Designing a minibinder against the translation initiation inhibitor from Ixodidae

Target, the translation initiation inhibitor from Ixodidae: MSKVTREVISSEHAPKALGPYSQAIRAGDTMYVSGQIGVDPKTGKLVEGGITAETRQALTNLSKVLEAGRMSLKCVAKCTVYLGDMKDFQEMNKVYTEFFTEKQPARAAFQVARLPLNAAVEIEAIAVDCQ

Starting binder: DERERIERELEVTKARHRRARRVGRAERAAAEESGSKIALAAVEDQNAIVDRNFIRYIRELERALQ

Backbone model:
Amino acid sequence: MSKVTREVISSEHAPKALGPYSQAIRAGDTMYVSGQIGVDPKTGKLVEGGITAETRQALTNLSKVLEAGRMSLKCVAKCTVYLGDMKDFQEMNKVYTEFFTEKQPARAAFQVARLPLNAAVEIEAIAVDCQ
Amino acid sequence: DERERIERELEVTKARHRRARRVGRAERAAAEESGSKIALAAVEDQNAIVDRNFIRYIRELERALQ
């Protein structure tokens, strides 16, 4: 048996996992959070407003999943940002800095061919208990 | 064995819970000192959500040991 408990994390305040994955897995001090897109968990639909609105919603969804796993955005050590178009990089950053204001996570950001629901952005994260 | 793993997880989680409460109180105090009603409400909401999730998980672990 592994010494580390593997906990499935689920928040009703973030979009439901509609496939063979969890919103996040917590293993010991570390949480692996599935990529979040700008879907409103109440409607199940991508928010209107393009990259700015979608980034804000994706990061809000991320925050809710972290809270379900008993962490917060301050605990995020690594983000990976997937963009539908690199032209959106600076606008994404403007919103991103509203959520990550100090001791920002390590990050990669790059363009992909297409995201689910034709989203403008998807953000996945790794967090480490910081309390 | 499985029981020992759960017992360890329970002890660690209780310790994390105590630390989270200390941090939450400090964050609330800072928000209160700032004078911002919006910041204070946000901290209180986040603290409450995290605390409920600790209590729920601790109860799950305790039930698994019964």
């Amino acid at each position: 048996m592994s010494k580390v408990t593997r906990e499935v994390i689920s928040s009703e305040h973030a979009p439901k996992a509609l496939g063979p994955y969890s919103q996040a897995i917590r293993a010991g001090d570390t949480m692996y959070v599935s990529g979040q897109i700008g879907v409103d968990p109440k409607t199940g639909k991508l928010v209107e407003g393009g990259i700015t609105a979608e980034t804000r919603q994706a990061l809000t969804n991320l925050s809710k999943v972290l809270e379900a796993g008993r962490m917060s955005l301050k605990c995020v050590a690594k983000c990976t940002v997937y963009l539908g178009d690199m032209k959106d990089f600076q606008e994404m950053n403007k919103v991103y800095t509203e959520f990550f204001t100090e001791k920002q996570p390590a990050r990669a950001a790059f363009q992909v061919a297409r995201l689910p629901l034709n989203a403008a952005v998807e953000i996945e994260a790794i967090a480490v208990d910081c309390q | 064995d499985e029981r020992e793993r759960i017992e360890r997880e329970l002890e660690v989680t209780k310790a994390r819970h105590r630390r989270a409460r200390r941090v939450g109180r400090a964050e609330r105090a800072a928000a209160e000192e700032s004078g911002s009603k919006i910041a204070l409400a946000a901290v209180e909401d986040q603290n409450a959500i995290v605390d409920r999730n600790f209590i729920r998980y601790i109860r799950e672990l305790e039930r698994a040991l019964q």

All structures and outcomes here are predictions from a model, and none has been checked by experiment.

1. Problem: With the starting binder as the reference, what does serine in place of Val23, in its first helix, do? Solution: Predicted binding is improved. Both residues only graze the target's Gln131, so the contacts do not explain the gain. This variant becomes the reference.

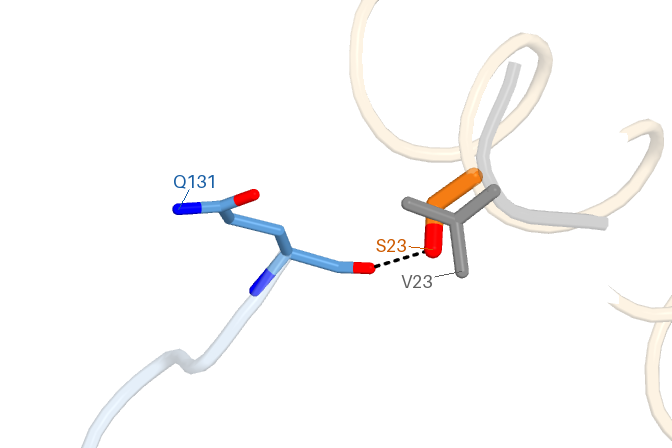
Serine (orange) in place of the binder's Val23 (gray), with the target's Gln131 (blue). Dashes in these pictures mark polar contacts in a single prediction; some don't hold up in repeat predictions, and the text doesn't count them.

2. Problem: How does glutamine in place of Tyr57, in the binder's second helix, fare? Solution: Predicted affinity falls sharply. Tyr57 rests against the target's Glu7 and Arg70, whereas the variant cannot be placed reliably on the target. The broad aromatic ring probably supplies packing that glutamine cannot, and Tyr57 stays.

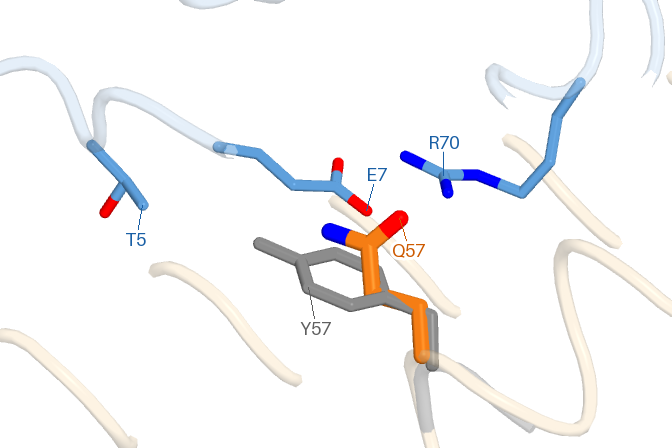
Glutamine in place of Tyr57, overlaid on the reference pose, with target residues Thr5, Glu7 and Arg70.

3. Problem: What follows from threonine in place of Gln46 and arginine in place of Tyr57, both in the second helix? Solution: The pair is computed to be very unfavorable. Gln46 hydrogen-bonds to the target's Glu67 in the reference, but the variant has no dependable binding arrangement. Losing the ring and adding positive charge near the target's Arg70 is a plausible cause, though neither mutation is isolated.

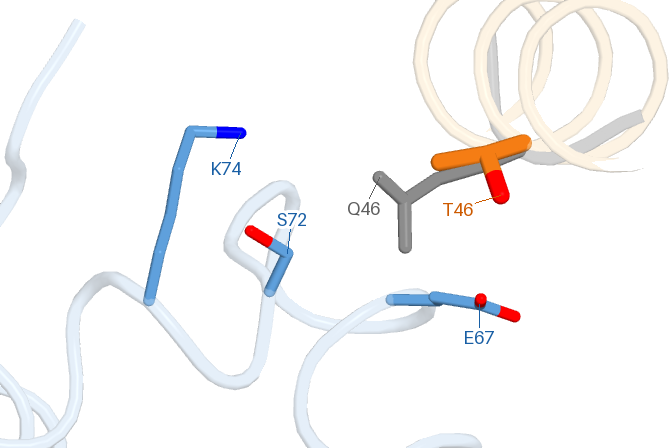
Threonine in place of Gln46, overlaid on the reference pose, with target residues Glu67, Ser72 and Lys74.

4. Problem: What about aspartate in place of Glu27 in the first helix, with glutamine in place of Ile49 in the second? Solution: Computed binding goes up. Position 27 keeps its salt bridge to the target's Lys74, and position 49 still lies against the target's Glu67. The binder's Ser23 gains a hydrogen bond to Lys74, and its Asp45 gains a salt bridge to the target's Lys64. These may outweigh Asp45 nearing the like-charged Glu67 and the binder's Gln46 losing its hydrogen bond. Both mutations enter the reference.

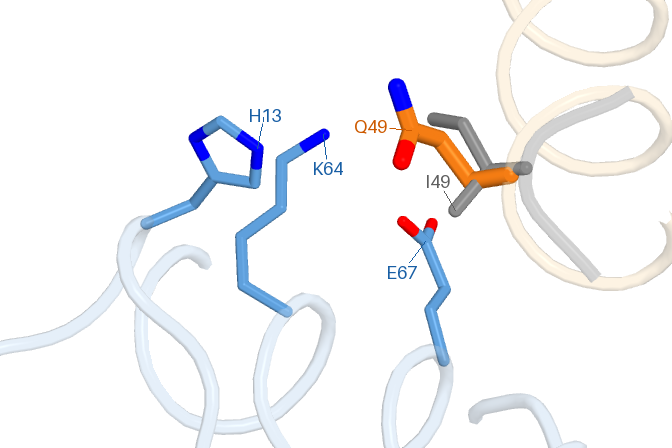
Glutamine in place of Ile49, with target residues His13, Lys64 and Glu67.

5. Problem: What happens with lysine in place of Glu33, in the first helix, and serine in place of Gln46? Solution: Predicted binding is greatly reduced. Position 33 has no lasting target contact either way, while position 46 trades packing against the target's Glu67 for a hydrogen bond. Lost packing or the charge reversal may matter, but the contacts leave so large a drop unexplained.

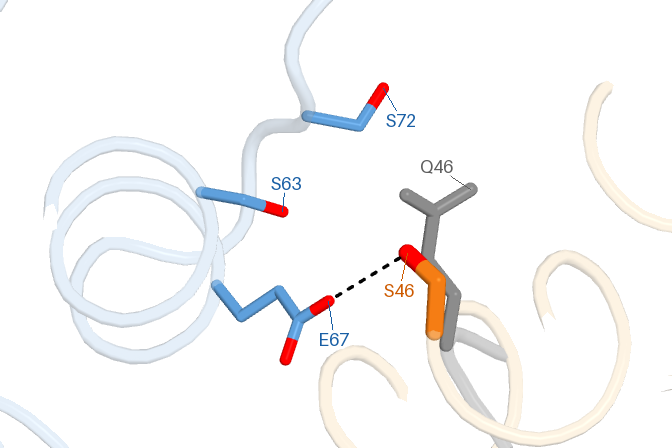
Serine in place of Gln46, with target residues Ser63, Glu67 and Ser72.

6. Problem: How does the binder respond to leucine in place of Arg19 in the first helix and tryptophan in place of Asn53 in the second? Solution: Together they are predicted to be very harmful. In the reference, Arg19 leans on the target's Gln131, while Asn53 hydrogen-bonds to the target's Glu67 backbone and touches its Ala68. No credible complex emerges for the variant, perhaps partly because tryptophan is too bulky for the asparagine's site.

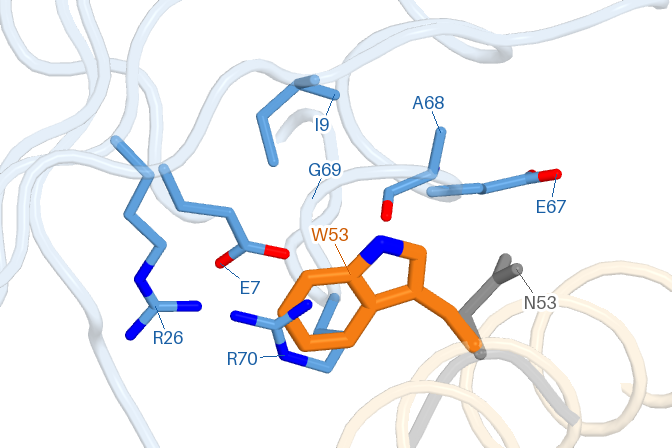
Tryptophan in place of Asn53, overlaid on the reference pose, with target residues including Glu67, Ala68 and Arg70.

7. Problem: What is the effect of tyrosine in place of Ser23, with glutamate in place of Val50 in the second helix? Solution: Computed binding goes down steeply. Ser23 contacts the target's Lys74 and Gln131, and Val50 nestles against its Glu67 and Arg70, but the variant's placement is uncertain. Crowding at position 23 or repulsion between the new glutamate and Glu67 could be responsible.

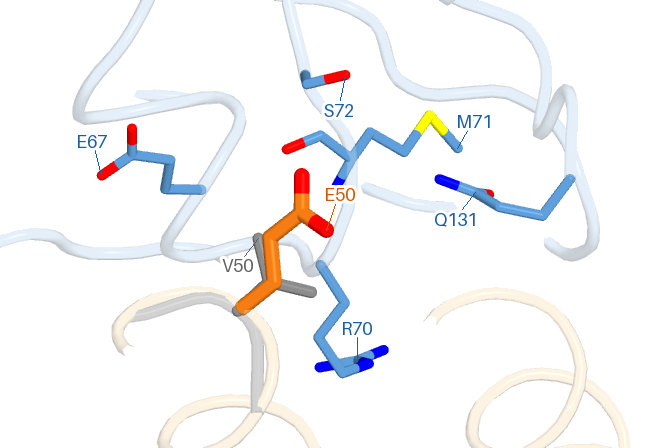
Glutamate in place of Val50, overlaid on the reference pose, with target residues including Glu67, Arg70 and Met71.

8. Problem: What do aspartate in place of Ser23 and tyrosine in place of Val50 do? Solution: Predicted affinity falls a long way. Tyr50 keeps valine's packing partners and adds a hydrogen bond to the target's Met71 backbone. However, the target's Lys74 loses its bonds to binder positions 23 and 27, and the binder's Arg16 loses its hydrogen bond to the target's Gly28 backbone. These losses seem to outweigh the new bond.

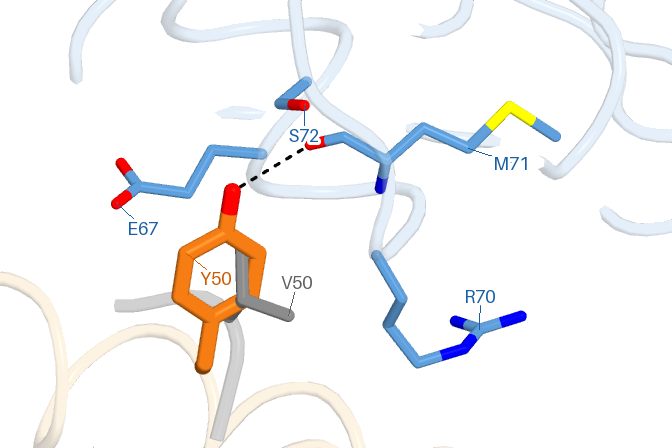
Tyrosine in place of Val50, with target residues Glu67, Arg70, Met71 and Ser72.

9. Problem: How does lysine in place of Arg16, in the first helix, compare? Solution: It is computed to be strongly unfavorable. Although close to the target's positive Arg26, Arg16 forms salt bridges with target residues Asp29 and Asp129 and hydrogen-bonds to the Gly28 backbone. Lysine keeps the charge yet yields no trustworthy complex, suggesting that the site needs arginine's branched tip, which can engage several partners at once.

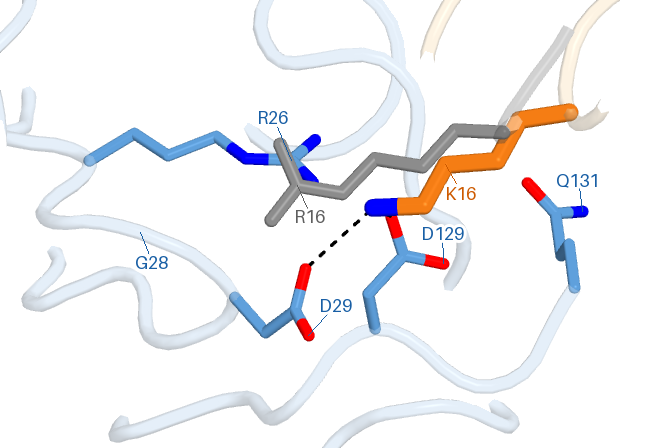
Lysine in place of Arg16, with target residues including Arg26, Gly28, Asp29 and Asp129.

10. Problem: Early in the first helix, what comes of serine in place of Glu4 and asparagine in place of Arg8? Solution: Predicted binding is essentially unchanged. Before and after, position 4 makes no persistent contact and position 8 just brushes the target's Ser2, so both appear peripheral. The reference stays as it is.

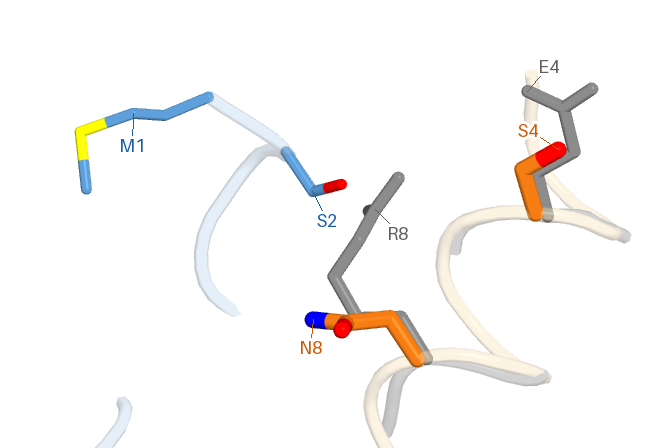
Asparagine in place of Arg8 and serine in place of Glu4, with target residues Met1 and Ser2.

11. Problem: What about phenylalanine in place of His17 and valine in place of Ser23, both in the first helix? Solution: Computed binding goes down markedly. Neither residue at position 17 engages the target steadily. Val23 still touches the target's Gln131 but lacks a hydroxyl for its Lys74, and the binder's Gln49 and Val50 lose their packing on the target's Glu67 and Arg70, respectively. This fits a preference for serine, although Phe17 may contribute.

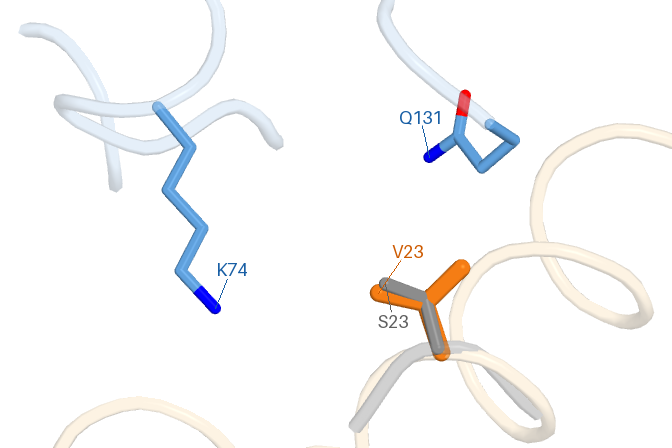
Valine in place of Ser23, with target residues Lys74 and Gln131.

12. Problem: What if valine in place of Ser23 accompanies glutamine in place of Tyr57? Solution: Predicted binding is severely reduced, and the model cannot settle on a complex. The variant gives up both the hydroxyl that meets the target's Lys74 and the ring that lies on its Glu7 and Arg70, so the result agrees with variants 1 and 2.

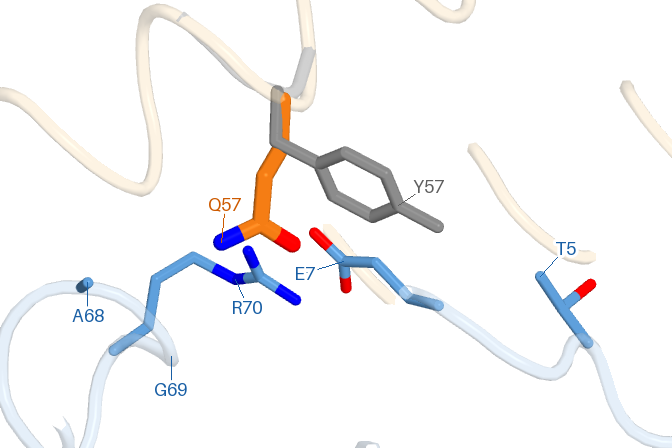
Glutamine in place of Tyr57, overlaid on the reference pose, with target residues including Glu7 and Arg70.

13. Problem: How do leucine in place of Glu4 and aspartate in place of Asn53 fare? Solution: This variant is predicted to be highly harmful to binding, and its position on the target is unresolved. Since position 4 makes no steady contact in the reference, Asp53 is the likelier cause. Aspartate matches asparagine in size but cannot donate a hydrogen bond to the target's Glu67 backbone.

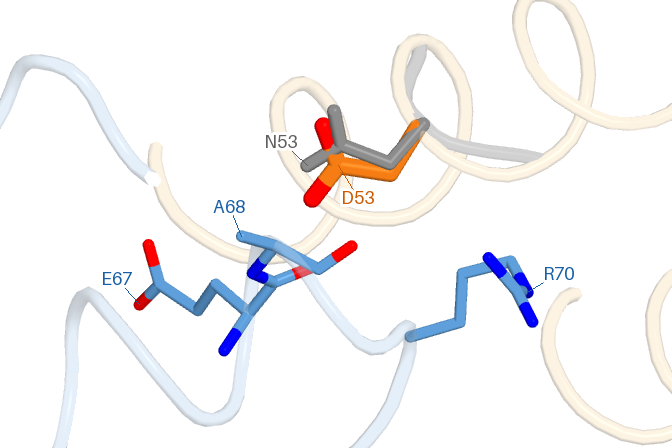
Aspartate in place of Asn53, overlaid on the reference pose, with target residues Glu67, Ala68 and Arg70.

14. Problem: What does valine in place of Arg19 do by itself? Solution: Predicted affinity falls heavily. Arg19 lies along the target's Gln131, while the variant has no well-defined docking position. Valine may be too short for that contact, and it also suits helices less well.

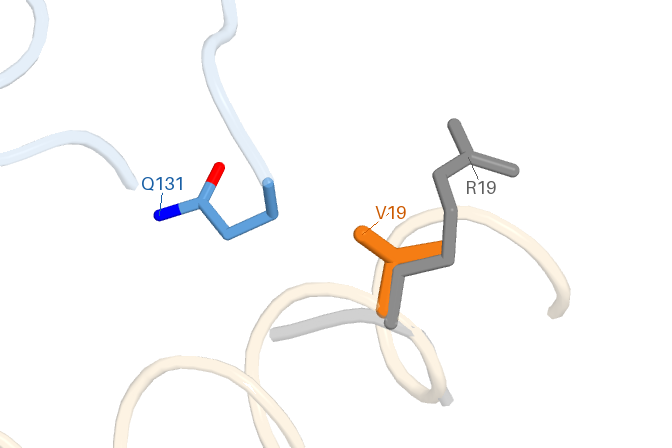
Valine in place of Arg19, overlaid on the reference pose, with the target's Gln131.

15. Problem: In the second helix, what follows from alanine in place of Ile38 and threonine in place of Gln46? Solution: The pair is computed to be favorable. Position 38 has no stable target contact before or after. Thr46 both packs against and hydrogen-bonds to the target's Glu67, where the reference's Gln46 only packs and the Ser46 of variant 5 only bonds. Doing both may explain the gain, though Ala38 could share the credit. Both mutations join the reference.

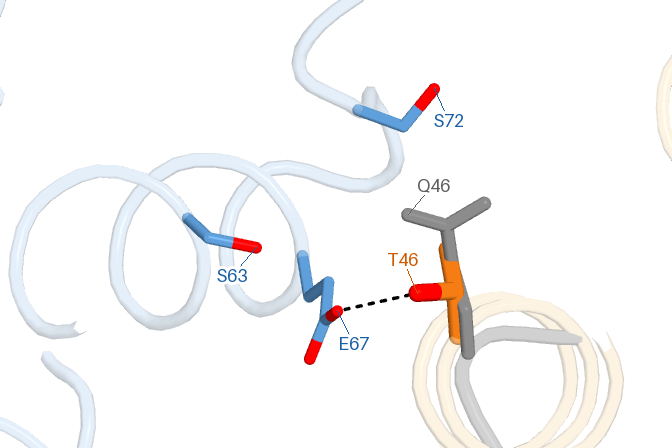
Threonine in place of Gln46, with target residues Ser63, Glu67 and Ser72.

16. Problem: What results from aspartate in place of Asn53 and leucine in place of its neighbor Phe54? Solution: Computed binding goes down sharply, with no reliable complex. In the reference, Asn53 bonds to the target's Glu67 backbone and Phe54 rests on its Arg70. Losing the amide, the ring or both could account for the drop.

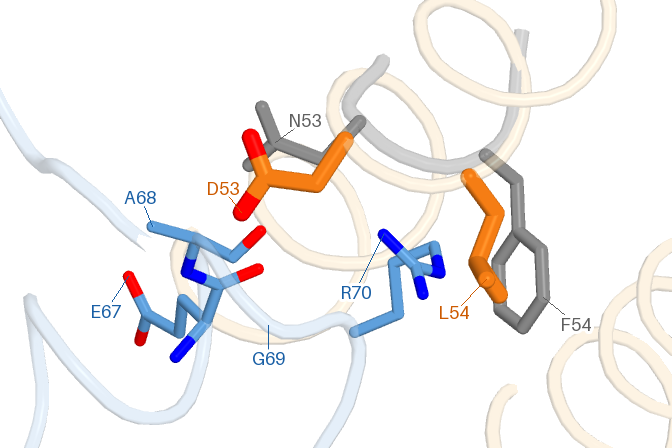
Aspartate in place of Asn53 and leucine in place of Phe54, overlaid on the reference pose, with target residues Glu67, Ala68, Gly69 and Arg70.

The best design overall is variant 15, which carries Ser23, Asp27, Ala38, Thr46 and Gln49. Its predicted binding is greatly improved over the start, and its interface is modelled with confidence.

Final binder: DERERIERELEVTKARHRRARRSGRADRAAAEESGSKAALAAVEDTNAQVDRNFIRYIRELERALQ

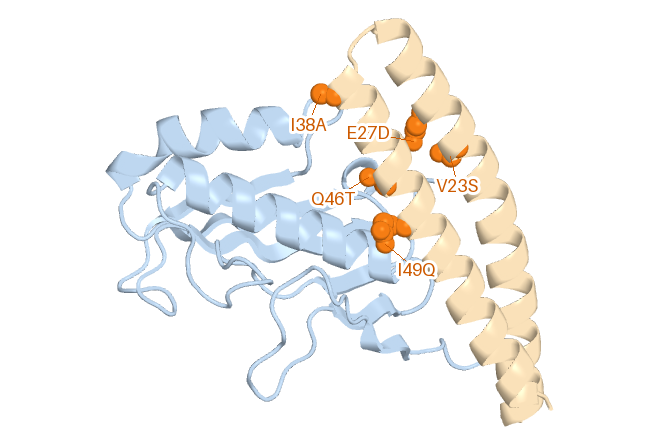
The final complex, with the target pale blue, the binder pale orange and side chains that differ from the start as orange spheres.

On the binder's first helix, the predictions favor arginine at 16 for the target's Gly28, Asp29 and Asp129, and a long side chain such as arginine at 19 against its Gln131. Serine at 23 and an acidic residue at 27 share the target's Lys74. On the second helix, they favor threonine at 46 and glutamine at 49 beside the target's Glu67, though each is tried only in combination, with Asp45 reaching the target's Lys64. Compact valine at 50, asparagine at 53 and aromatic rings at 54 and 57 cover the target's stretch from Glu67 to Arg70.

The predictions argue against lysine at 16, valine at 19 or 23, and removing the ring at 57. Paired mutations also caution, less conclusively, against bulky or acidic residues at 23, 50 and 53. Matching a residue's charge or size, or adding a hydrogen bond, does not ensure that predicted binding holds.